Substitutions in a nanobody against a Paenibacillaceae helix-turn-helix protein

The nanobody covers a patch of helices and adjoining loops on a helix-turn-helix protein from Paenibacillaceae, where nonpolar side chains lie among polar groups and exposed backbone. All structures and outcomes here are computer predictions, and none has been measured in an experiment.

Target sequence, possibly one domain of the protein: MKKWDDFINEMEPERRKEAQIIQAKARMVSELIHIRETLGWTQQQLADAAGMKQPAIARFEGGTTAPSIETIIRIALALNVQIRFVGSTAGLEEAASFEEEVFV

Starting nanobody: QVQLVESGGGLVQAGGTLKLSCAASGSTSSIHSMAWYRQAPGKQRELVASILSNGTPVYADSVKGRFTISKDNAENTLYLRMNSLKPEDTAVYYCKAVIFRGGLSYNYWGQGTQVTVSS

This is the structural model for those sequences.
């Protein structure tokens, strides 16, 4: 419905950007959770691999607040995956995803 | 795209040692991690040990200090050395390989090898 777009005003750009940031971090967290679960690892096992306490992994996965980029990178390194930034010219199948290669 | 074949299972007395092997073929350079799982009668399949392509190992608490996971990258073969075996270790042991690509995960399993530990 076009009426929903009409309610989004001049304040919309800042709130839209904040929502996009939160959503992007949530997707990264969800992908890292999926990787941990696919490996069959417990949160404790991931915590040990990342040099973190298990409650910190639980908070990271719980998603009530957006984690720092350092935390995301630390967990990705422990899972031996990397975060890649993909330009628009790369096409859809090259959208950002986690891979086995270590993030450099 | 990955085929896995386990071997090395058998009957062994409690306190004994056994070495399992899992030969991987196909698209092995893309493998992110390999693992050993086991399933005892009437139980769910459980992770025993995993190893990432960078060599990082992870063990279930029940096998720490007794089992060692390793991989020979030149032969594309995963190993599980099992020491101090207990009757509770009796299960079918399965090899698993995981590839992550394009936001998707691909899981490959072997047929399994039986390990029986007599008391």
């Amino acid at each position: 419905m076009k009426k929903w777009d009409d309610f989004i005003n001049e304040m919309e750009p800042e709130r839209r950007k904040e929502a996009q940031i939160i959503q992007a971090k949530a997707r990264m967290v969800s992908e890292l959770i999926h990787i941990r679960e696919t490996l069959g690892w417990t949160q404790q096992q991931l915590a040990d691999a990342a040099g973190m306490k298990q409650p910190a992994i639980a908070r990271f996965e719980g998603g009530t607040t957006a984690p720092s980029i350092e935390t995301i990178i630390r967990i990705a390194l422990a899972l031996n995956v990397q975060i890649r930034f993909v330009g628009s010219t790369a096409g859809l199948e090259e959208a950002a995803s986690f891979e086995e290669e270590v993030f450099v | 795209q990955v085929q896995l074949v386990e071997s090395g299972g058998g009957l062994v007395q409690a306190g004994g040692t056994l070495k399992l092997s899992c030969a991987a073929s196909g698209s092995t350079s893309s493998i992110h991690s390999m693992a050993w799982y086991r399933q005892a009668p009437g139980k769910q399949r459980e992770l025993v040990a995993s190893i990432l392509s960078n060599g990082t190992p992870v063990y279930a608490d029940s096998v720490k200090g007794r089992f060692t996971i390793s991989k020979d990258n030149a032969e594309n073969t995963l190993y599980l050395r099992m020491n101090s075996l207990k009757p509770e270790d009796t299960a079918v042991y399965y090899c698993k390989a995981v590839i992550f690509r394009g936001g998707l995960s691909y899981n490959y399993w072997g047929q399994g090898t039986q390990v029986t530990v007599s008391s």

Residues are numbered sequentially along each chain, without an antibody numbering scheme. At the start, the binder's CDR3 loop lies against the target's H34, I35, T38 and L39. CDR2 covers the target's W41, Q45, L79 and N80, and CDR1 reaches L39, L79 and N80. Each design is built on the baseline, the best sequence so far, and compared with it.

Design 1. The CDR3 substitution V98->T is predicted to be very harmful. In the baseline, the valine packs against the target's T38. Threonine has a similar shape but trades a methyl group for a hydroxyl. The model cannot place this variant with confidence, so there are no new contacts to explain why so small a change costs so much. The baseline is unchanged.

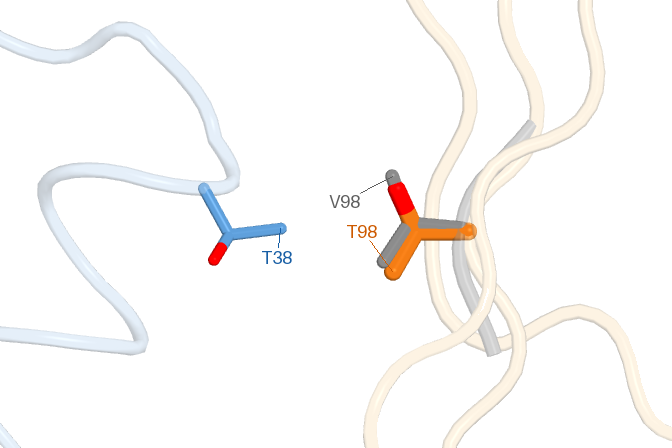
V98->T overlaid on the baseline pose near target T38, with the old side chain gray, the new one orange and target residues blue. Dashes in these pictures mark polar contacts in a single prediction; the text follows the consensus of the predictions, so the two can differ.

Design 2. With Y59->R in CDR2 and V98->M in CDR3, predicted binding is much weaker. Y59 hydrogen-bonds to the target's Q45 through its backbone, which arginine could in principle do too. Methionine is longer than valine and may fit poorly against the target's T38. No reliable pose emerges, and the blame cannot be divided. Both substitutions are dropped.

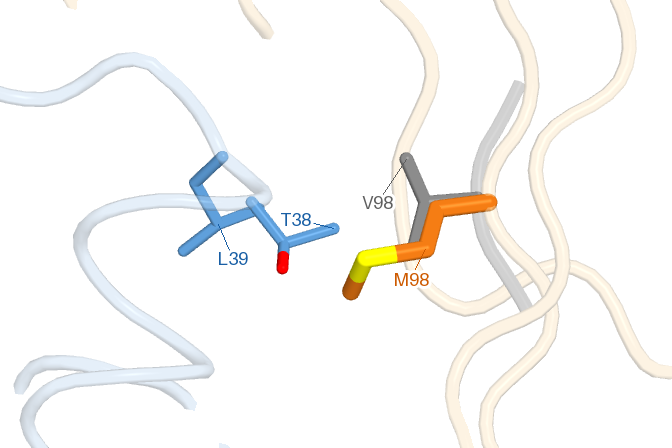
V98->M beside target T38 and L39.

Design 3. S53->H, in CDR2, is predicted to be severely damaging. The serine donates or accepts a hydrogen bond at the target's N80, whereas the histidine variant has no dependable placement. Histidine can also form hydrogen bonds, but its ring may be too bulky to do so from this position. Serine stays.

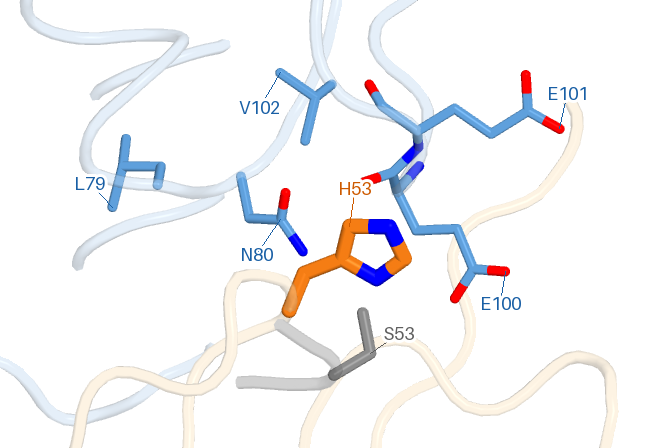
S53->H overlaid on the baseline pose near target L79 and N80.

Design 4. S105->H, in CDR3, is predicted to be helpful. Serine makes a hydrogen bond to the target's H34. Histidine gives that up, but packs against H34, I35 and T38 and hydrogen-bonds to T38. Its ring probably suits this helix because it offers both a flat packing surface and polar nitrogens. This design becomes the baseline.

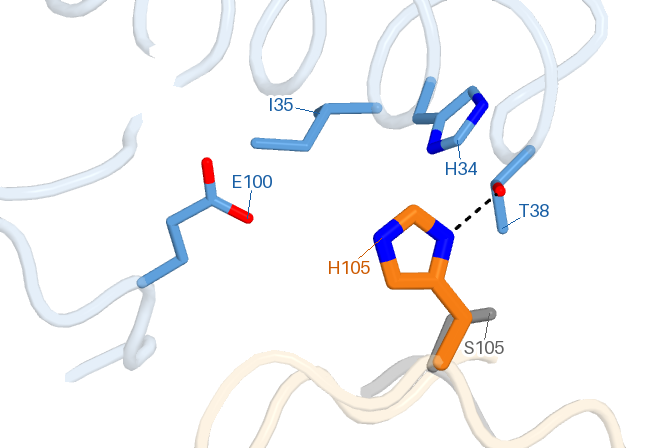
S105->H with target H34, I35 and T38.

Design 5. Together, S33->A in CDR1 and V98->T in CDR3 are predicted to be advantageous. Position 33 only grazes the target's L39 before and after, while position 98 moves its packing from T38 to L39. The binder's H32 leaves L39 and exchanges its hydrogen bond to the N80 backbone for packing on N80, and the binder's S50 gains packing on W41. V98->T fares badly in design 1, so its effect evidently depends on context, here A33 and H105. Both substitutions join the baseline.

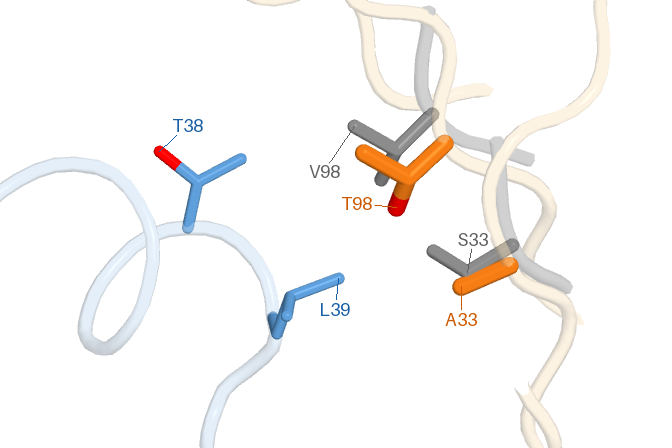
S33->A and V98->T near target T38 and L39.

Design 6. For F100->Y and R101->Y, both in CDR3, the predicted effect is negative. The binder's F100 packs against the target's I35, T38 and L39, but tyrosine leaves them and merely brushes the target's E100 and E101. Position 101 makes no lasting contact in either form. The binder's H105 loses its packing on H34 and its hydrogen bond to T38, although N107 gains a bond to the T38 backbone. The added hydroxyl at position 100 may be unwelcome on this largely nonpolar patch. Neither substitution is kept.

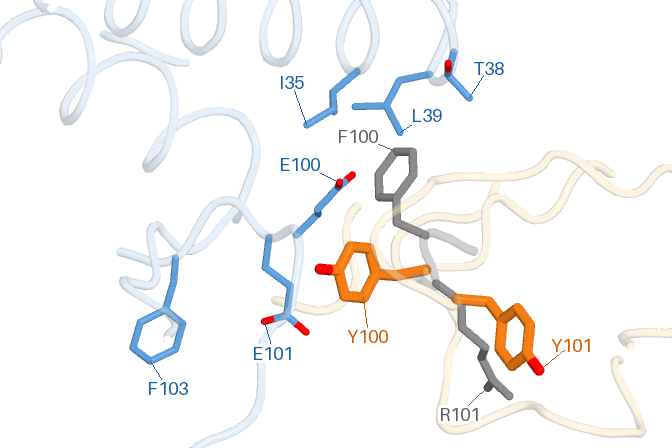
F100->Y and R101->Y with target I35, T38, L39, E100 and E101.

Design 7. A33->M in CDR1 with L52->W in CDR2 is predicted to be highly damaging. The alanine sits at the edge of the target's L39, and the leucine packs among L39, W41 and L79. Both replacements are larger, and the model finds no convincing arrangement for the complex. Crowding at either site is plausible. The baseline stands.

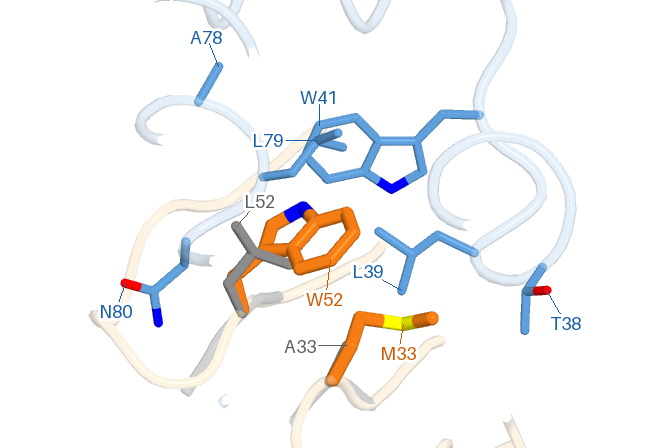
A33->M and L52->W overlaid on the baseline pose near target L39, W41 and L79.

Design 8. The CDR1 pair H32->K and A33->G makes predicted binding far weaker. The histidine hydrogen-bonds to the backbone of the target's L79 and packs on N80. Lysine replaces that compact ring with a flexible, charged chain, and glycine may loosen the loop. The resulting pose is too uncertain to show which matters, and both are discarded.

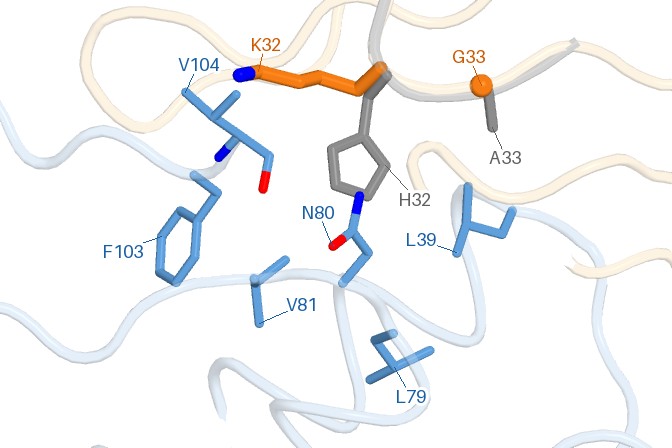
H32->K and A33->G overlaid on the baseline pose near target L39, L79 and N80.

Design 9. With P57->T in CDR2 and G102->R in CDR3, predicted binding is stronger. Neither proline nor threonine at 57 keeps contact with the target. G102 lightly touches the target's E100, and arginine lightly touches E99 and E100. Attraction between the arginine and these glutamates could contribute, but such faint contacts do not establish a cause or single out either substitution. The pair is carried into the baseline.

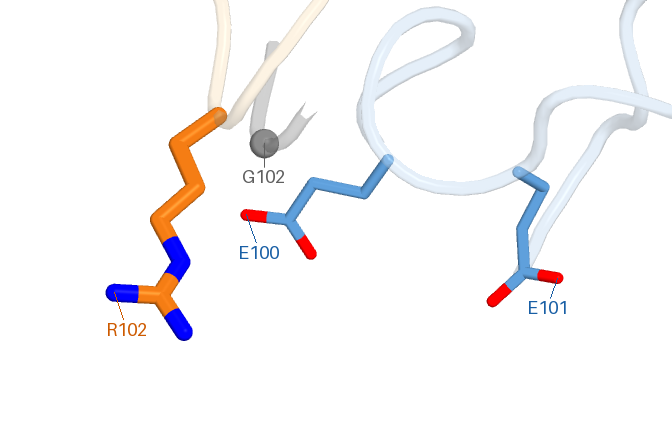
G102->R near target E100 and E101.

Design 10. L52->P in CDR2 and F100->Y in CDR3 are predicted to be very harmful together. They alter the leucine that lies on the target's L39, W41 and L79 and the phenylalanine that lies on I35, T38 and L39. No trustworthy pose remains. Proline shortens the side chain and constrains the backbone, which may add to the trouble that accompanies Y100 in design 6. The baseline is retained.

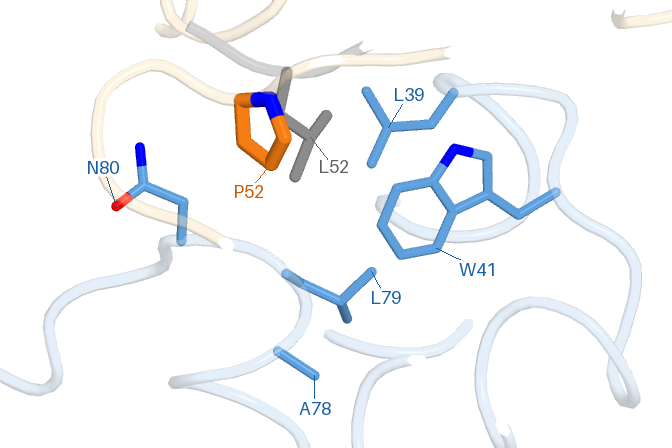
L52->P among target L39, W41 and L79.

Design 11. A33->P, in CDR1, has a strongly negative predicted effect. Proline skims the target's L39 just as alanine does, but the binder shifts. Its H32 loses both the hydrogen bond to the L79 backbone and the packing on N80, and its H105 no longer packs on H34. Proline's rigid backbone probably disturbs the loop that positions H32. Alanine stays.

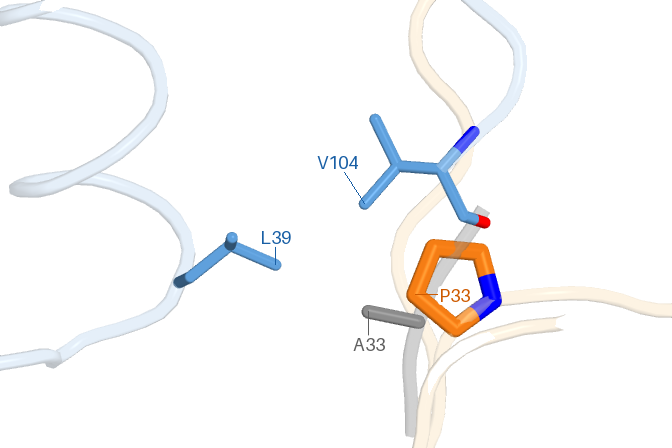
A33->P near target L39 and V104.

Design 12. The CDR2 substitutions S53->Y and T56->W are predicted to be harmful. Tryptophan packs on the target's W41 and A49, where threonine only brushes W41 and A78. However, tyrosine loses the serine's hydrogen bond to N80, and the binder's S50 stops packing on W41. The new packing apparently fails to offset these losses, which fits the poor result with a ring at 53 in design 3. Neither is adopted.

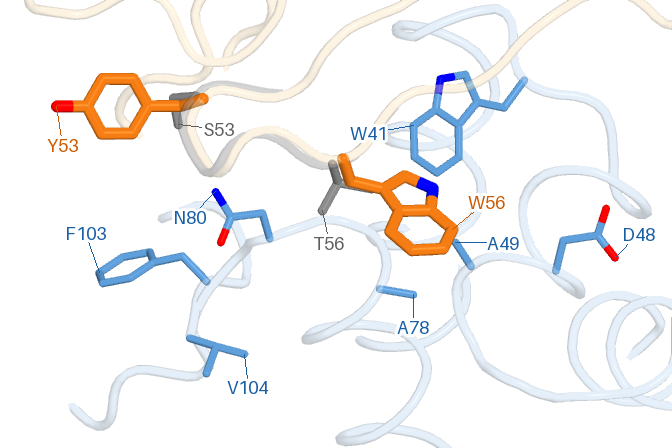
S53->Y and T56->W with target W41, A49, A78 and N80.

Design 13. Combining H32->F in CDR1 with S50->D in CDR2 is predicted to be severely damaging. Phenylalanine lacks the ring nitrogens that let histidine hydrogen-bond to the target's L79 backbone. Aspartate brings a charge to where serine packs on and hydrogen-bonds to W41. Either could explain why the model cannot settle on a pose. The baseline holds.

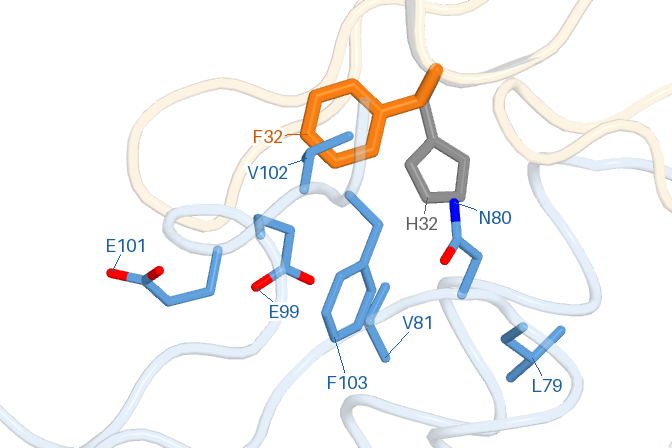
H32->F overlaid on the baseline pose near target L79, N80 and V81.

Design 14. Predicted binding is much weaker with S50->F in CDR2 and K96->Y in CDR3. The serine hydrogen-bonds to the target's W41, and the lysine to the T38 backbone. Phenylalanine has no hydroxyl, and tyrosine differs from lysine in shape and charge, so both bonds are at risk, though the pose is too doubtful to confirm this. Both are left out.

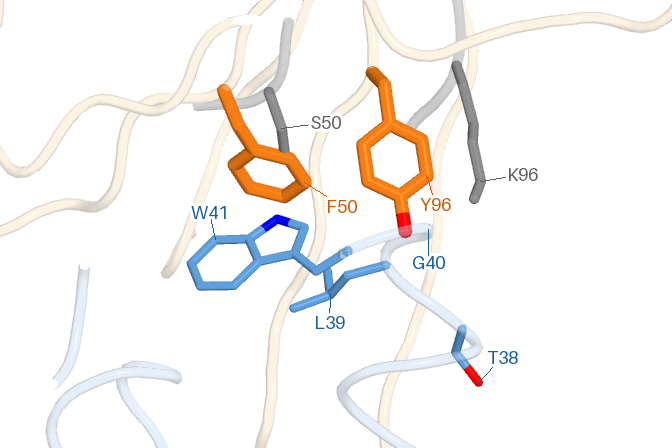
S50->F and K96->Y beside target T38, L39, G40 and W41.

Design 15. V58->L in CDR2 with F100->H in CDR3 is predicted to be damaging. Leucine preserves the valine's packing on the target's W41 and Q45, but histidine loses the phenylalanine's hold on I35, T38 and L39. The binder's Y59 loses its bond to Q45, and H105 its packing on H34 and bond to T38. New bonds from the binder's K96 and N107 to the backbone of L39 and T38, respectively, do not appear to compensate. As in design 6, a more polar ring at 100 seems a poor match. The baseline is unchanged.

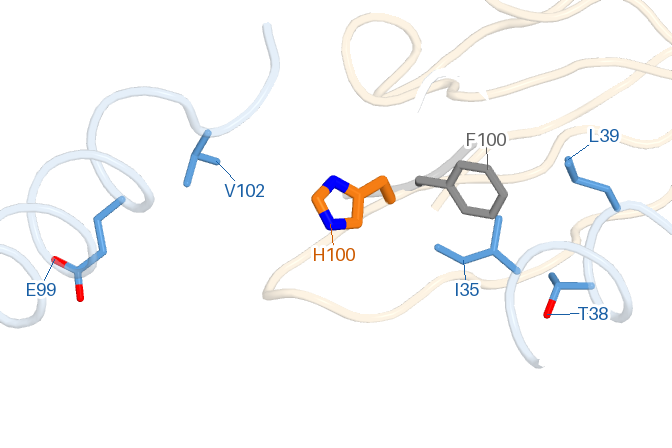
F100->H near target I35, T38 and L39.

Design 16. S50->D alone, in CDR2, is predicted to be very harmful. The serine packs on and hydrogen-bonds to the target's W41, while the aspartate variant cannot be positioned reliably. This substitution could by itself account for the result of design 13. Taken with design 14, it suggests a site that suits a small, uncharged hydroxyl side chain. Serine is kept.

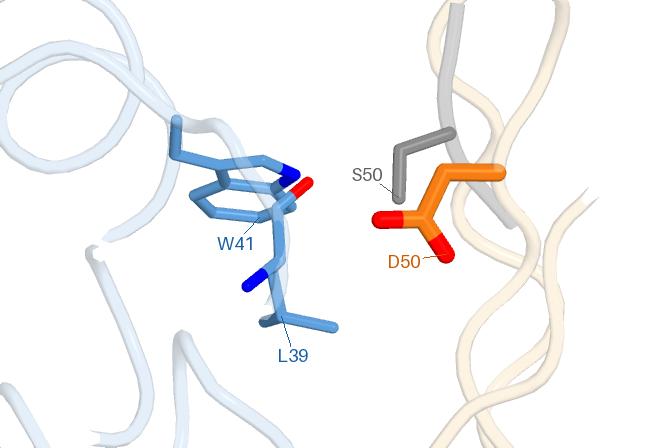
S50->D beside target L39 and W41.

The best overall is design 9, which carries S33->A, P57->T, V98->T, G102->R and S105->H. Its predicted binding is much stronger than that of the starting nanobody, and its interface is modelled with confidence.

Final nanobody: QVQLVESGGGLVQAGGTLKLSCAASGSTSSIHAMAWYRQAPGKQRELVASILSNGTTVYADSVKGRFTISKDNAENTLYLRMNSLKPEDTAVYYCKATIFRRGLHYNYWGQGTQVTVSS

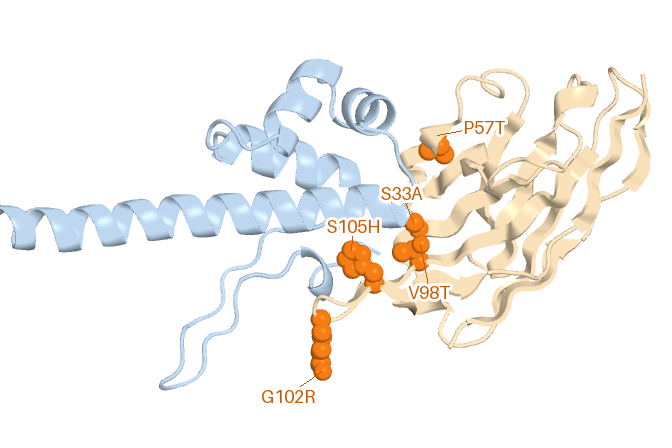
The final complex, with the target pale blue, the binder pale orange and the side chains that differ from the start as orange spheres.

The predictions favor a binder that covers the target's nonpolar patches while meeting the polar groups beside them. On the helix bearing the target's H34, I35, T38 and L39, they favor a nonpolar ring at binder position 100 and histidine at 105, the one gain traced to a single substitution. The binder's K96 and framework Y37 hydrogen-bond to this stretch of backbone, and T98 packs on L39, though it is favored only alongside A33 and H105.

Around the target's W41, Q45, L79 and N80, the predictions favor small serines at binder positions 50 and 53, leucine at 52 and a hydrogen-bonding histidine at 32, supported by N54, V58 and the Y59 backbone. They disfavor proline at 33, aspartate at 50 and histidine at 53. Evidence from paired substitutions also argues, less directly, against more polar rings at 100, aromatic bulk at 50 or 53, and tryptophan or proline at 52.